# Refining a minibinder against ribosome-binding factor A

The target is ribosome-binding factor A from Chloroflexus aurantiacus.

Target sequence: MAKHRLQQVADTMQRVLGDVIQKELKDPRVGFATVTGVEVSADLQHAKVRISVMGSPEEREAAMAALQRARGFLRKRVAEEMSYMRFVPELHLIQDTSLDYTMHMDEVFRAIQHERLVNPPKLDDEQ

Starting binder: SKLLEILRELKEYFERHYERRERWLRDVRERRRRGEDKEDDREVERILIRQIRSIKRWLKAIDEAMKIEEEKERRRQ

A model of the two together, with the target as the first chain:
């Protein structure tokens, strides 16, 4: 029962935080940030929030700094959306480097480049 | 194919970010037009314009990659 409840809290927090980060933060330095996971402590005092950010190392650093500055706002919004809880865990924002959309776009560009070497465009002037 | 599924997911992801950034940019420009600039609004506008430009370029690349991958799928059949 307790483990199931912690997972429900974590899942709800992930959805709420994802929506707030994408729709409500007024600092564009957050960029293309995605909440990839939330782990809540058994005593409900702390939540580790894993965040993947697309961009250069400098852009990712700026995004995490902006998110850290917004942590109080994020916690407030979670509290408002999850008002059925007596308290909301303190948020610990951690960069997740295991999922990186920058790597996916590099693969996209490499696939295009490879295809053009193998099957060069012949009469395509509509690029 | 797994690549096509990834490309569709990326496309939807960037389309949502594009739409949100365009609304955000309109809001910033409207605030500035009314003389109600916040301290950082000039820099915010610059960042949003750059991000929108990047998203457009990425969406174009994704569309081209999808065409290439769809053609490869046809050749295998």
């Amino acid at each position: 029962m307790a483990k199931h409840r912690l997972q429900q809290v974590a899942d709800t927090m992930q959805r709420v935080l994802g929506d707030v980060i994408q729709k409500e933060l007024k600092d564009p330095r957050v960029g293309f940030a995605t909440v990839t996971g939330v782990e809540v402590s058994a005593d409900l005092q702390h939540a580790k929030v894993r965040i993947s950010v697309m961009g250069s190392p400098e852009e990712r650093e700026a995004a995490m700094a902006a998110l850290q500055r917004a942590r109080g706002f994020l916690r407030k919004r979670v509290a408002e959306e999850m008002s059925y809880m007596r308290f909301v865990p303190e948020l610990h924002l951690i960069q997740d480097t295991s999922l990186d959309y920058t790597m996916h776009m590099d693969e996209v560009f490499r696939a295009i480049q490879h295809e053009r070497l193998v099957n060069p465009p012949k009469l395509d002037d509509e690029q | 194919s797994k690549l096509l599924e990834i490309l569709r997911e990326l496309k939807e992801y960037f389309e949502r970010h594009y739409e949100r950034r365009e609304r955000w940019l309109r809001d910033v420009r409207e605030r500035r037009r009314r003389g109600e600039d916040k301290e950082d609004d000039r820099e915010v506008e610059r960042i949003l314009i750059r991000q929108i430009r990047s998203i457009k370029r990425w969406l174009k690349a994704i569309d081209e990659a999808m065409k290439i991958e769809e053609e490869k799928e046809r050749r295998r059949q």

The binder has 77 residues and engages the target with two helices. Its Tyr13, His17, Arg21, Gln51, Ile55 and Trp58 gather around target Phe32. On one side, binder positions 44, 47 and 48 cover target Pro28. On the other, the binder follows a target helix from Tyr101 to Arg116.

All structures and binding effects here are computed predictions, not measurements. Each variant changes the template, the best binder so far, which is replaced only when a variant improves on it.

## 1. Positions 21, 43 and 65

With arginine 21 to glutamate, glutamate 43 to arginine and alanine 65 to leucine, the predicted interface is far worse. No reliable pose emerges. Glutamate cannot donate Arg21's hydrogen bond to the backbone of target Gly31, and leucine may crowd target Ile112, but neither effect is isolated.

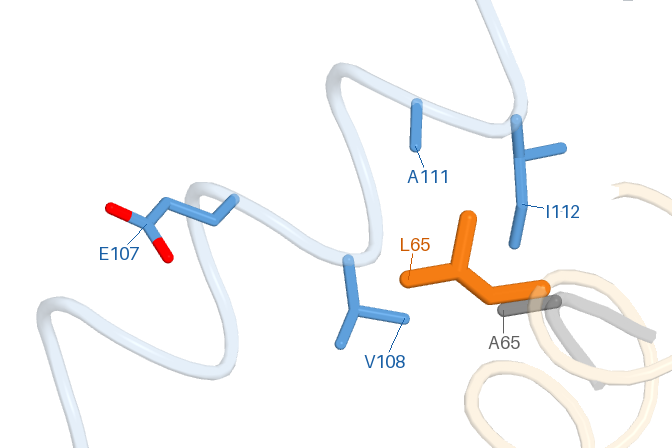
Alanine 65 to leucine near target Val108 and Ile112, overlaid on the earlier pose, with the old side chain gray, the new orange and the target's residues blue. Dashes in these pictures mark polar contacts in a single prediction; a bond that most other predictions lack is treated as absent in the text.

## 2. Positions 13 and 17

Changing tyrosine 13 to phenylalanine and histidine 17 to arginine seems to help predicted binding. Phe13 gives up a hydrogen bond to target Thr34 but still lies against target Phe32 and Tyr101, suggesting that the ring matters more than the hydroxyl. The longer Arg17 keeps contact with target Phe32 and also reaches target Gln22. Both changes enter the template.

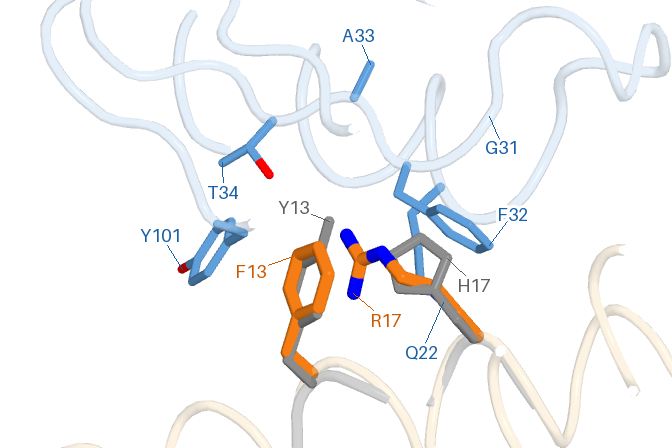
Tyrosine 13 to phenylalanine and histidine 17 to arginine, with target Gln22, Phe32, Thr34 and Tyr101.

## 3. Positions 44, 47 and 48

Here valine 44 to tyrosine, isoleucine 47 to leucine and leucine 48 to tyrosine raise predicted binding. All still touch target Pro28. Tyr44 adds target Asp27, Tyr48 hydrogen-bonds to the backbone of target Lys26, and Leu47 lets go of target Arg29. Aromatic rings stack well against proline, which may outweigh a cost: binder Arg20 loses its backbone hydrogen bonds and sits near the like-charged target Lys23. All three changes carry forward.

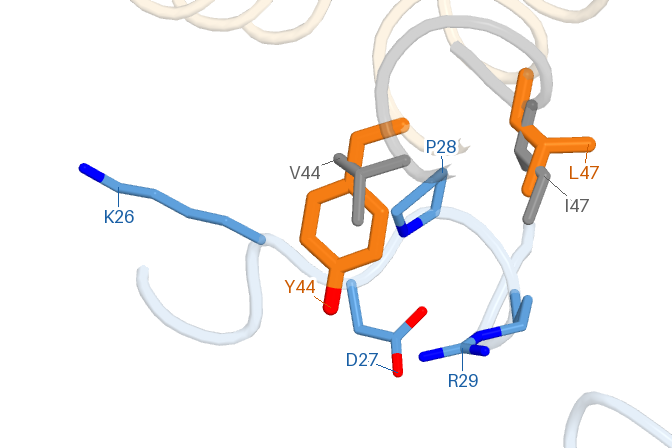
Valine 44 to tyrosine and isoleucine 47 to leucine, beside target Asp27, Pro28 and Arg29.

## 4. Positions 21 and 68

Next to the template, the variant with arginine 21 to leucine and isoleucine 68 to alanine is predicted to bind worse. The shorter side chains lose their hold on target Gly31 and Phe32, and on target Glu115, respectively. The binder shifts, also shedding contacts with target Tyr101, Met105 and Ile112.

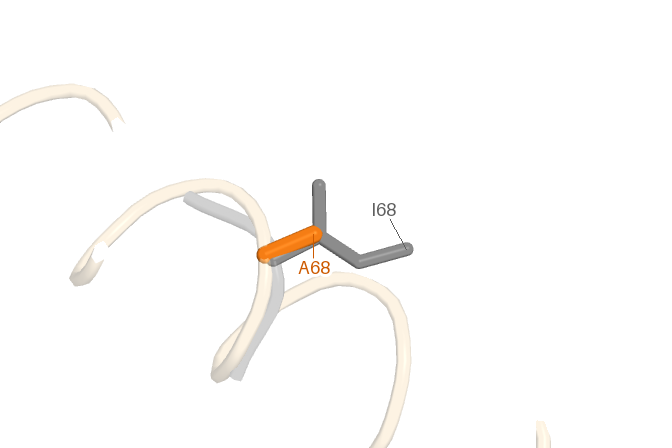
Isoleucine 68 to alanine, with the old binder overlaid on the new pose and no target residue near enough to draw.

## 5. Positions 47 and 55

For leucine 47 to arginine with isoleucine 55 to aspartate, the modelled interface is far worse. The binder finds no dependable placement. Both changes put charge where hydrocarbon met target Pro28 or Phe32, and burying unpaired charge is probably costly.

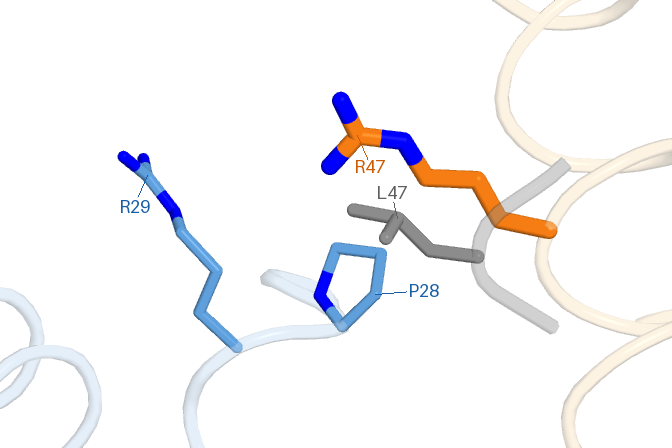
Leucine 47 to arginine, near target Pro28 and Arg29.

## 6. Positions 44, 57 and 61

Tyrosine 44 to histidine, arginine 57 to glutamate and alanine 61 to glutamine together seem to hurt predicted binding. His44 trades contact with target Asp27 for a hydrogen bond to target Arg29. Position 57 loses its faint contact with target Phe109, while Gln61 lies against target Phe109 and Ile112, a greasy setting that may suit an amide poorly.

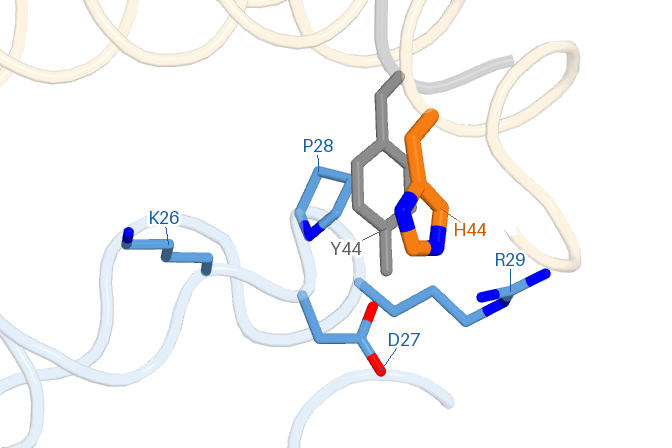
Tyrosine 44 to histidine, by target Asp27, Pro28 and Arg29.

## 7. Positions 43, 57 and 64

Here glutamate 43 to aspartate, arginine 57 to phenylalanine and glutamate 64 to lysine sharply lower predicted binding. The pose becomes uncertain. Positions 43 and 57 had little contact, so suspicion falls on Lys64, which puts a positive charge where glutamate formed a salt bridge with target Arg116.

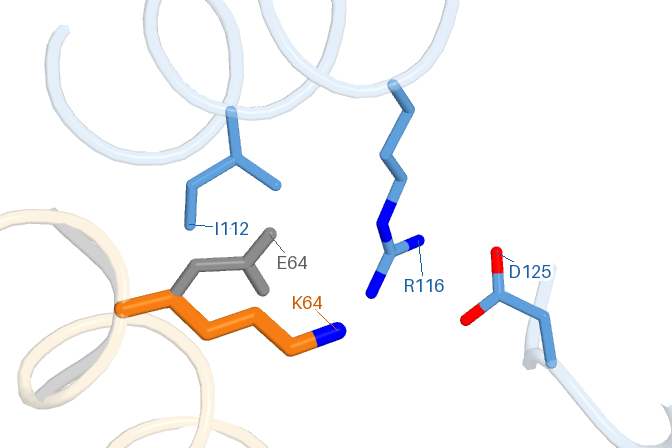
Glutamate 64 to lysine, overlaid on the earlier pose near target Ile112 and Arg116.

## 8. Positions 48 and 55

Compared with the template, tyrosine 48 to threonine with isoleucine 55 to proline is expected to bind far worse. No convincing complex forms. Threonine is probably too short to reach the backbone of target Lys26, and proline may kink the binder helix beside target Phe32.

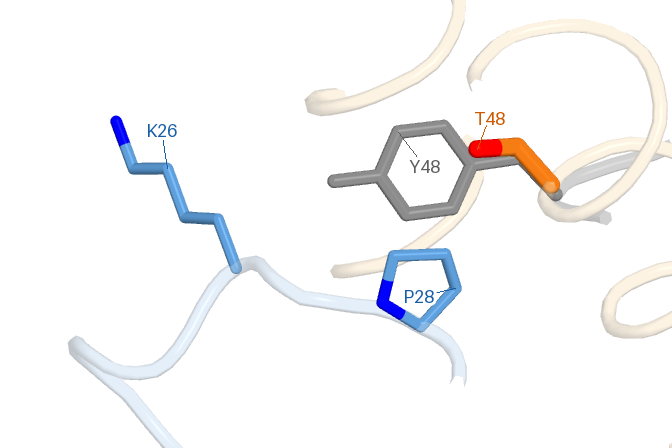
Tyrosine 48 to threonine, overlaid on the earlier pose beside target Lys26 and Pro28.

## 9. Positions 47 and 61

With leucine 47 to tryptophan and alanine 61 to aspartate, the computed interface is worse. Trp47 spans target Pro28 and Arg29, but binder Asp40 loses its salt bridge to that arginine. Asp61 presses a charge against target Phe109 and Ile112. Either could explain the decline.

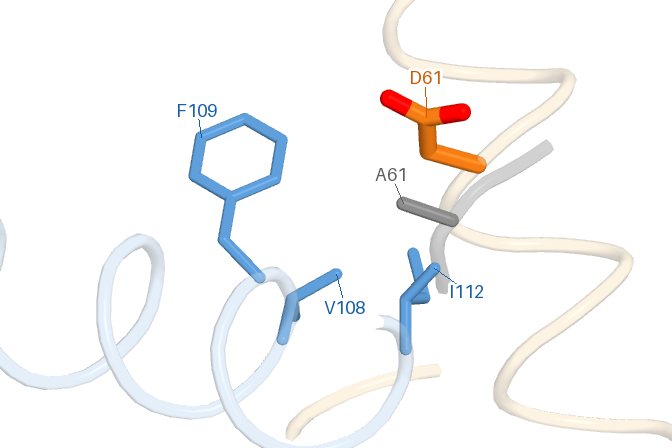
Alanine 61 to aspartate, with target Val108, Phe109 and Ile112.

## 10. Positions 48 and 61

Changing tyrosine 48 to arginine and alanine 61 to leucine appears to hurt predicted binding badly. The model cannot place the binder with confidence. The ring over target Pro28 is gone, and leucine, though hydrophobic, may be too bulky beside target Phe109.

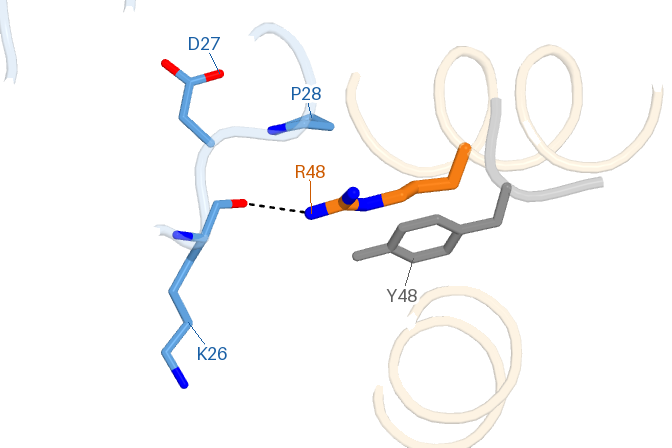
Tyrosine 48 to arginine, near target Lys26, Asp27 and Pro28.

## 11. Positions 20, 61 and 65

Here arginine 20 to glutamate, alanine 61 to leucine and alanine 65 to asparagine greatly lower expected binding. Glu20 removes the repulsion with target Lys23 but only grazes it and target Gln22. Leu61 stays on target Phe109, while Asn65 leaves target Ile112 to hydrogen-bond with target Arg116. The binder moves and loses contacts along that helix, perhaps pushed by the larger side chains.

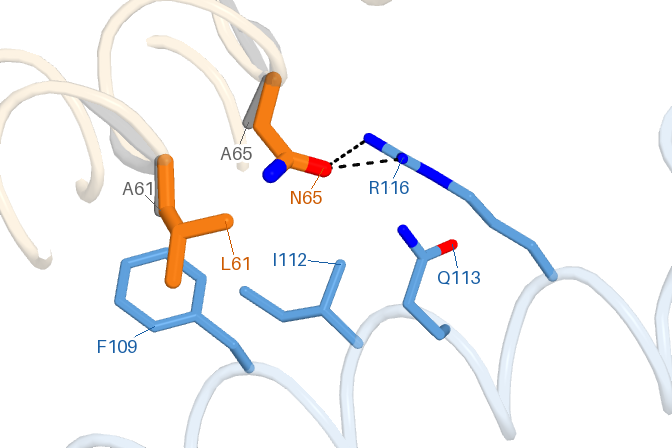
Alanine 65 to asparagine and alanine 61 to leucine near target Phe109, Ile112 and Arg116, with the old binder overlaid on the new pose.

## 12. Positions 9 and 68

Against the template, the variant with glutamate 9 to leucine and isoleucine 68 to threonine binds worse in the prediction. Glu9 brushed target Tyr101, whereas Leu9 meets target Arg116 in a displaced pose. Thr68 loses target Glu115, and binder Trp58 leaves target Phe32. Both variants that shorten Ile68 shift, hinting that it steadies the binder.

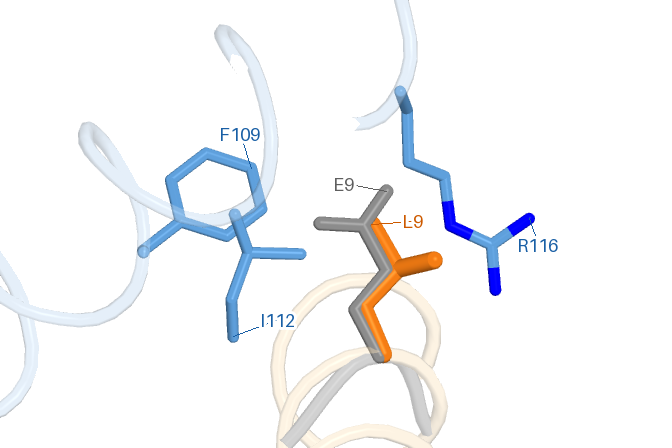
Glutamate 9 to leucine near target Phe109, Ile112 and Arg116, with the old binder overlaid on the new pose.

## 13. Positions 20 and 57

For arginine 20 to phenylalanine with arginine 57 to glutamate, the predicted interface is better. Phe20 keeps contact with target Gln22 and Lys23 without the repelling charge, and binder Arg16 now reaches target Gln22. Glu57 has no lasting contact and also appeared in variant 6, so the ring is the likelier contributor. Both changes join the template.

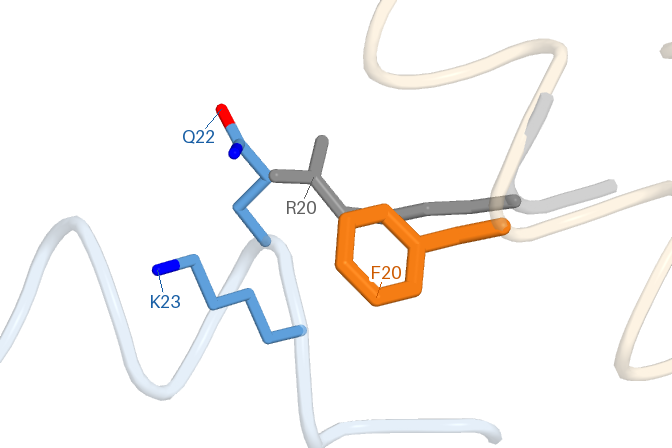
Arginine 20 to phenylalanine, beside target Gln22 and Lys23.

## 14. Positions 24 and 58

Tryptophan 24 to asparagine with tryptophan 58 to phenylalanine seems to weaken modelled binding. Trp24 rested on target Lys23 and Lys26, but Asn24 only skims the latter. Phe58 retains target Met54, Met105 and Phe109 yet misses target Phe32. New contacts from binder Phe14 and Phe20 apparently do not compensate.

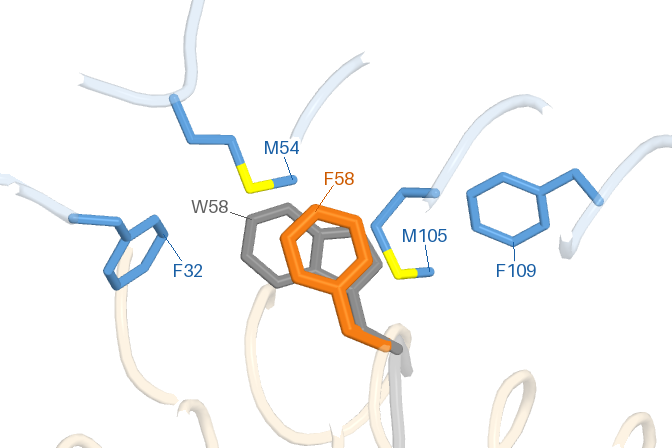
Tryptophan 58 to phenylalanine, among target Phe32, Met54, Met105 and Phe109.

## 15. Positions 16, 20 and 24

Here arginine 16 to leucine, phenylalanine 20 to glutamine and tryptophan 24 to glutamate lower predicted binding steeply. Gln20 hydrogen-bonds to the backbone of target Gln22, and Glu24 forms a salt bridge with target Lys26. However, Leu16 hardly reaches target Gln22, both rings leave target Lys23, and binder Phe13 loses target Phe32. Exposed polar bonds compete with water and may not repay the lost packing.

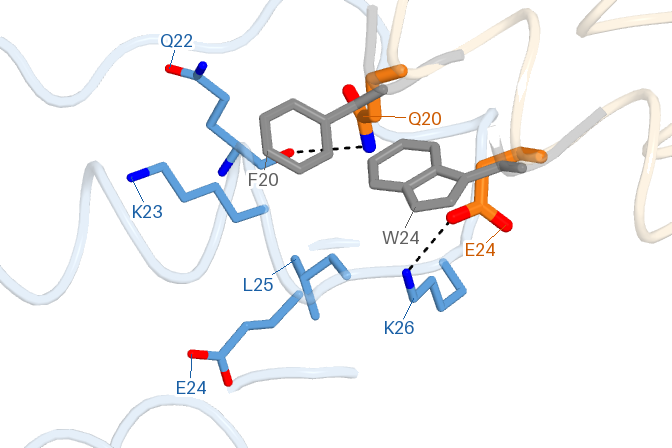
Tryptophan 24 to glutamate and phenylalanine 20 to glutamine, by target Gln22, Lys23 and Lys26.

## 16. Positions 51 and 54

Relative to the template, glutamine 51 to asparagine with serine 54 to glutamine is expected to bind worse. Asn51, one carbon shorter, still touches target Phe32 but loses the hydrogen bond to the backbone of target Pro28. Binder position 54 makes no stable contact either way, so the lost bond is the probable cause.

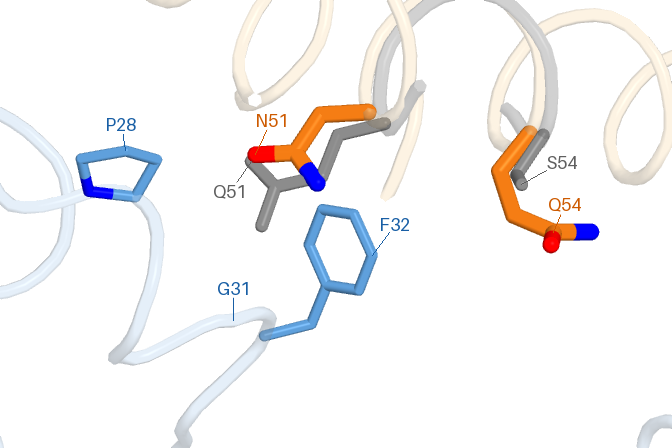
Glutamine 51 to asparagine and serine 54 to glutamine, with target Pro28, Gly31 and Phe32.

## 17. Positions 24, 65 and 75

With tryptophan 24 to asparagine, alanine 65 to valine and arginine 75 to glutamate, the computed interface is far worse. Asn24 again only grazes target Lys26, Val65 stays on target Ile112, and position 75 remains unengaged. The binder slides, possibly to accommodate valine, and loses contacts with target Phe32, Tyr101 and Met105.

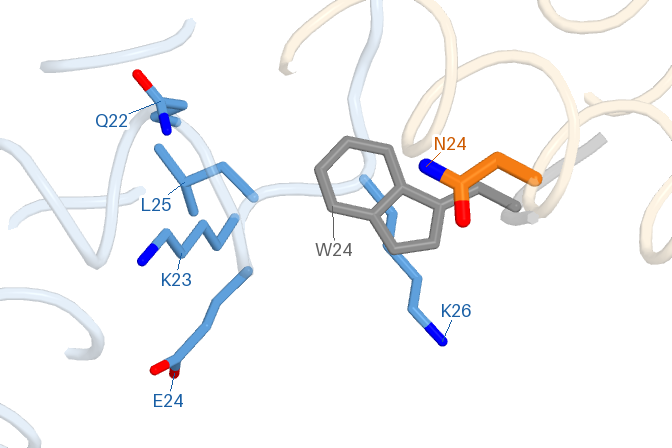
Tryptophan 24 to asparagine, near target Lys23 and Lys26.

## The resulting design

Variant 13 is the best overall, with a confidently modelled interface and far better predicted binding than the start. It carries Phe13, Arg17, Phe20, Tyr44, Leu47, Tyr48 and Glu57.

Final binder: SKLLEILRELKEFFERRYEFRERWLRDVRERRRRGEDKEDDREYERLYIRQIRSIKEWLKAIDEAMKIEEEKERRRQ

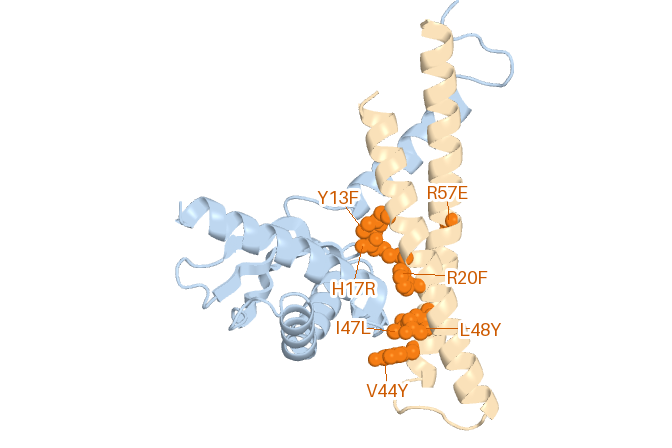
The final complex, with the target pale blue, the binder pale orange and side chains that differ from the start as orange spheres.

## What this target wants

Because changes came in groups, preferences at single positions are inferences. Around target Phe32, the predictions favor hydrophobic packing from binder Phe13, Ile55 and Trp58, flanked by the long hydrogen-bond donors Arg17, Arg21 and Gln51. Target Pro28 suits binder Tyr44, Leu47 and Tyr48, while target Lys23 and Lys26 suit large rings at binder positions 20 and 24.

Along the target helix, the predictions favor small alanines at binder positions 61 and 65, a sizeable hydrophobic residue at 68, and Glu64 opposite target Arg116. They disfavor enlarging those alanines, placing charge or proline at binder position 55, reversing the charge at 64, and trading aromatic packing for exposed polar bonds.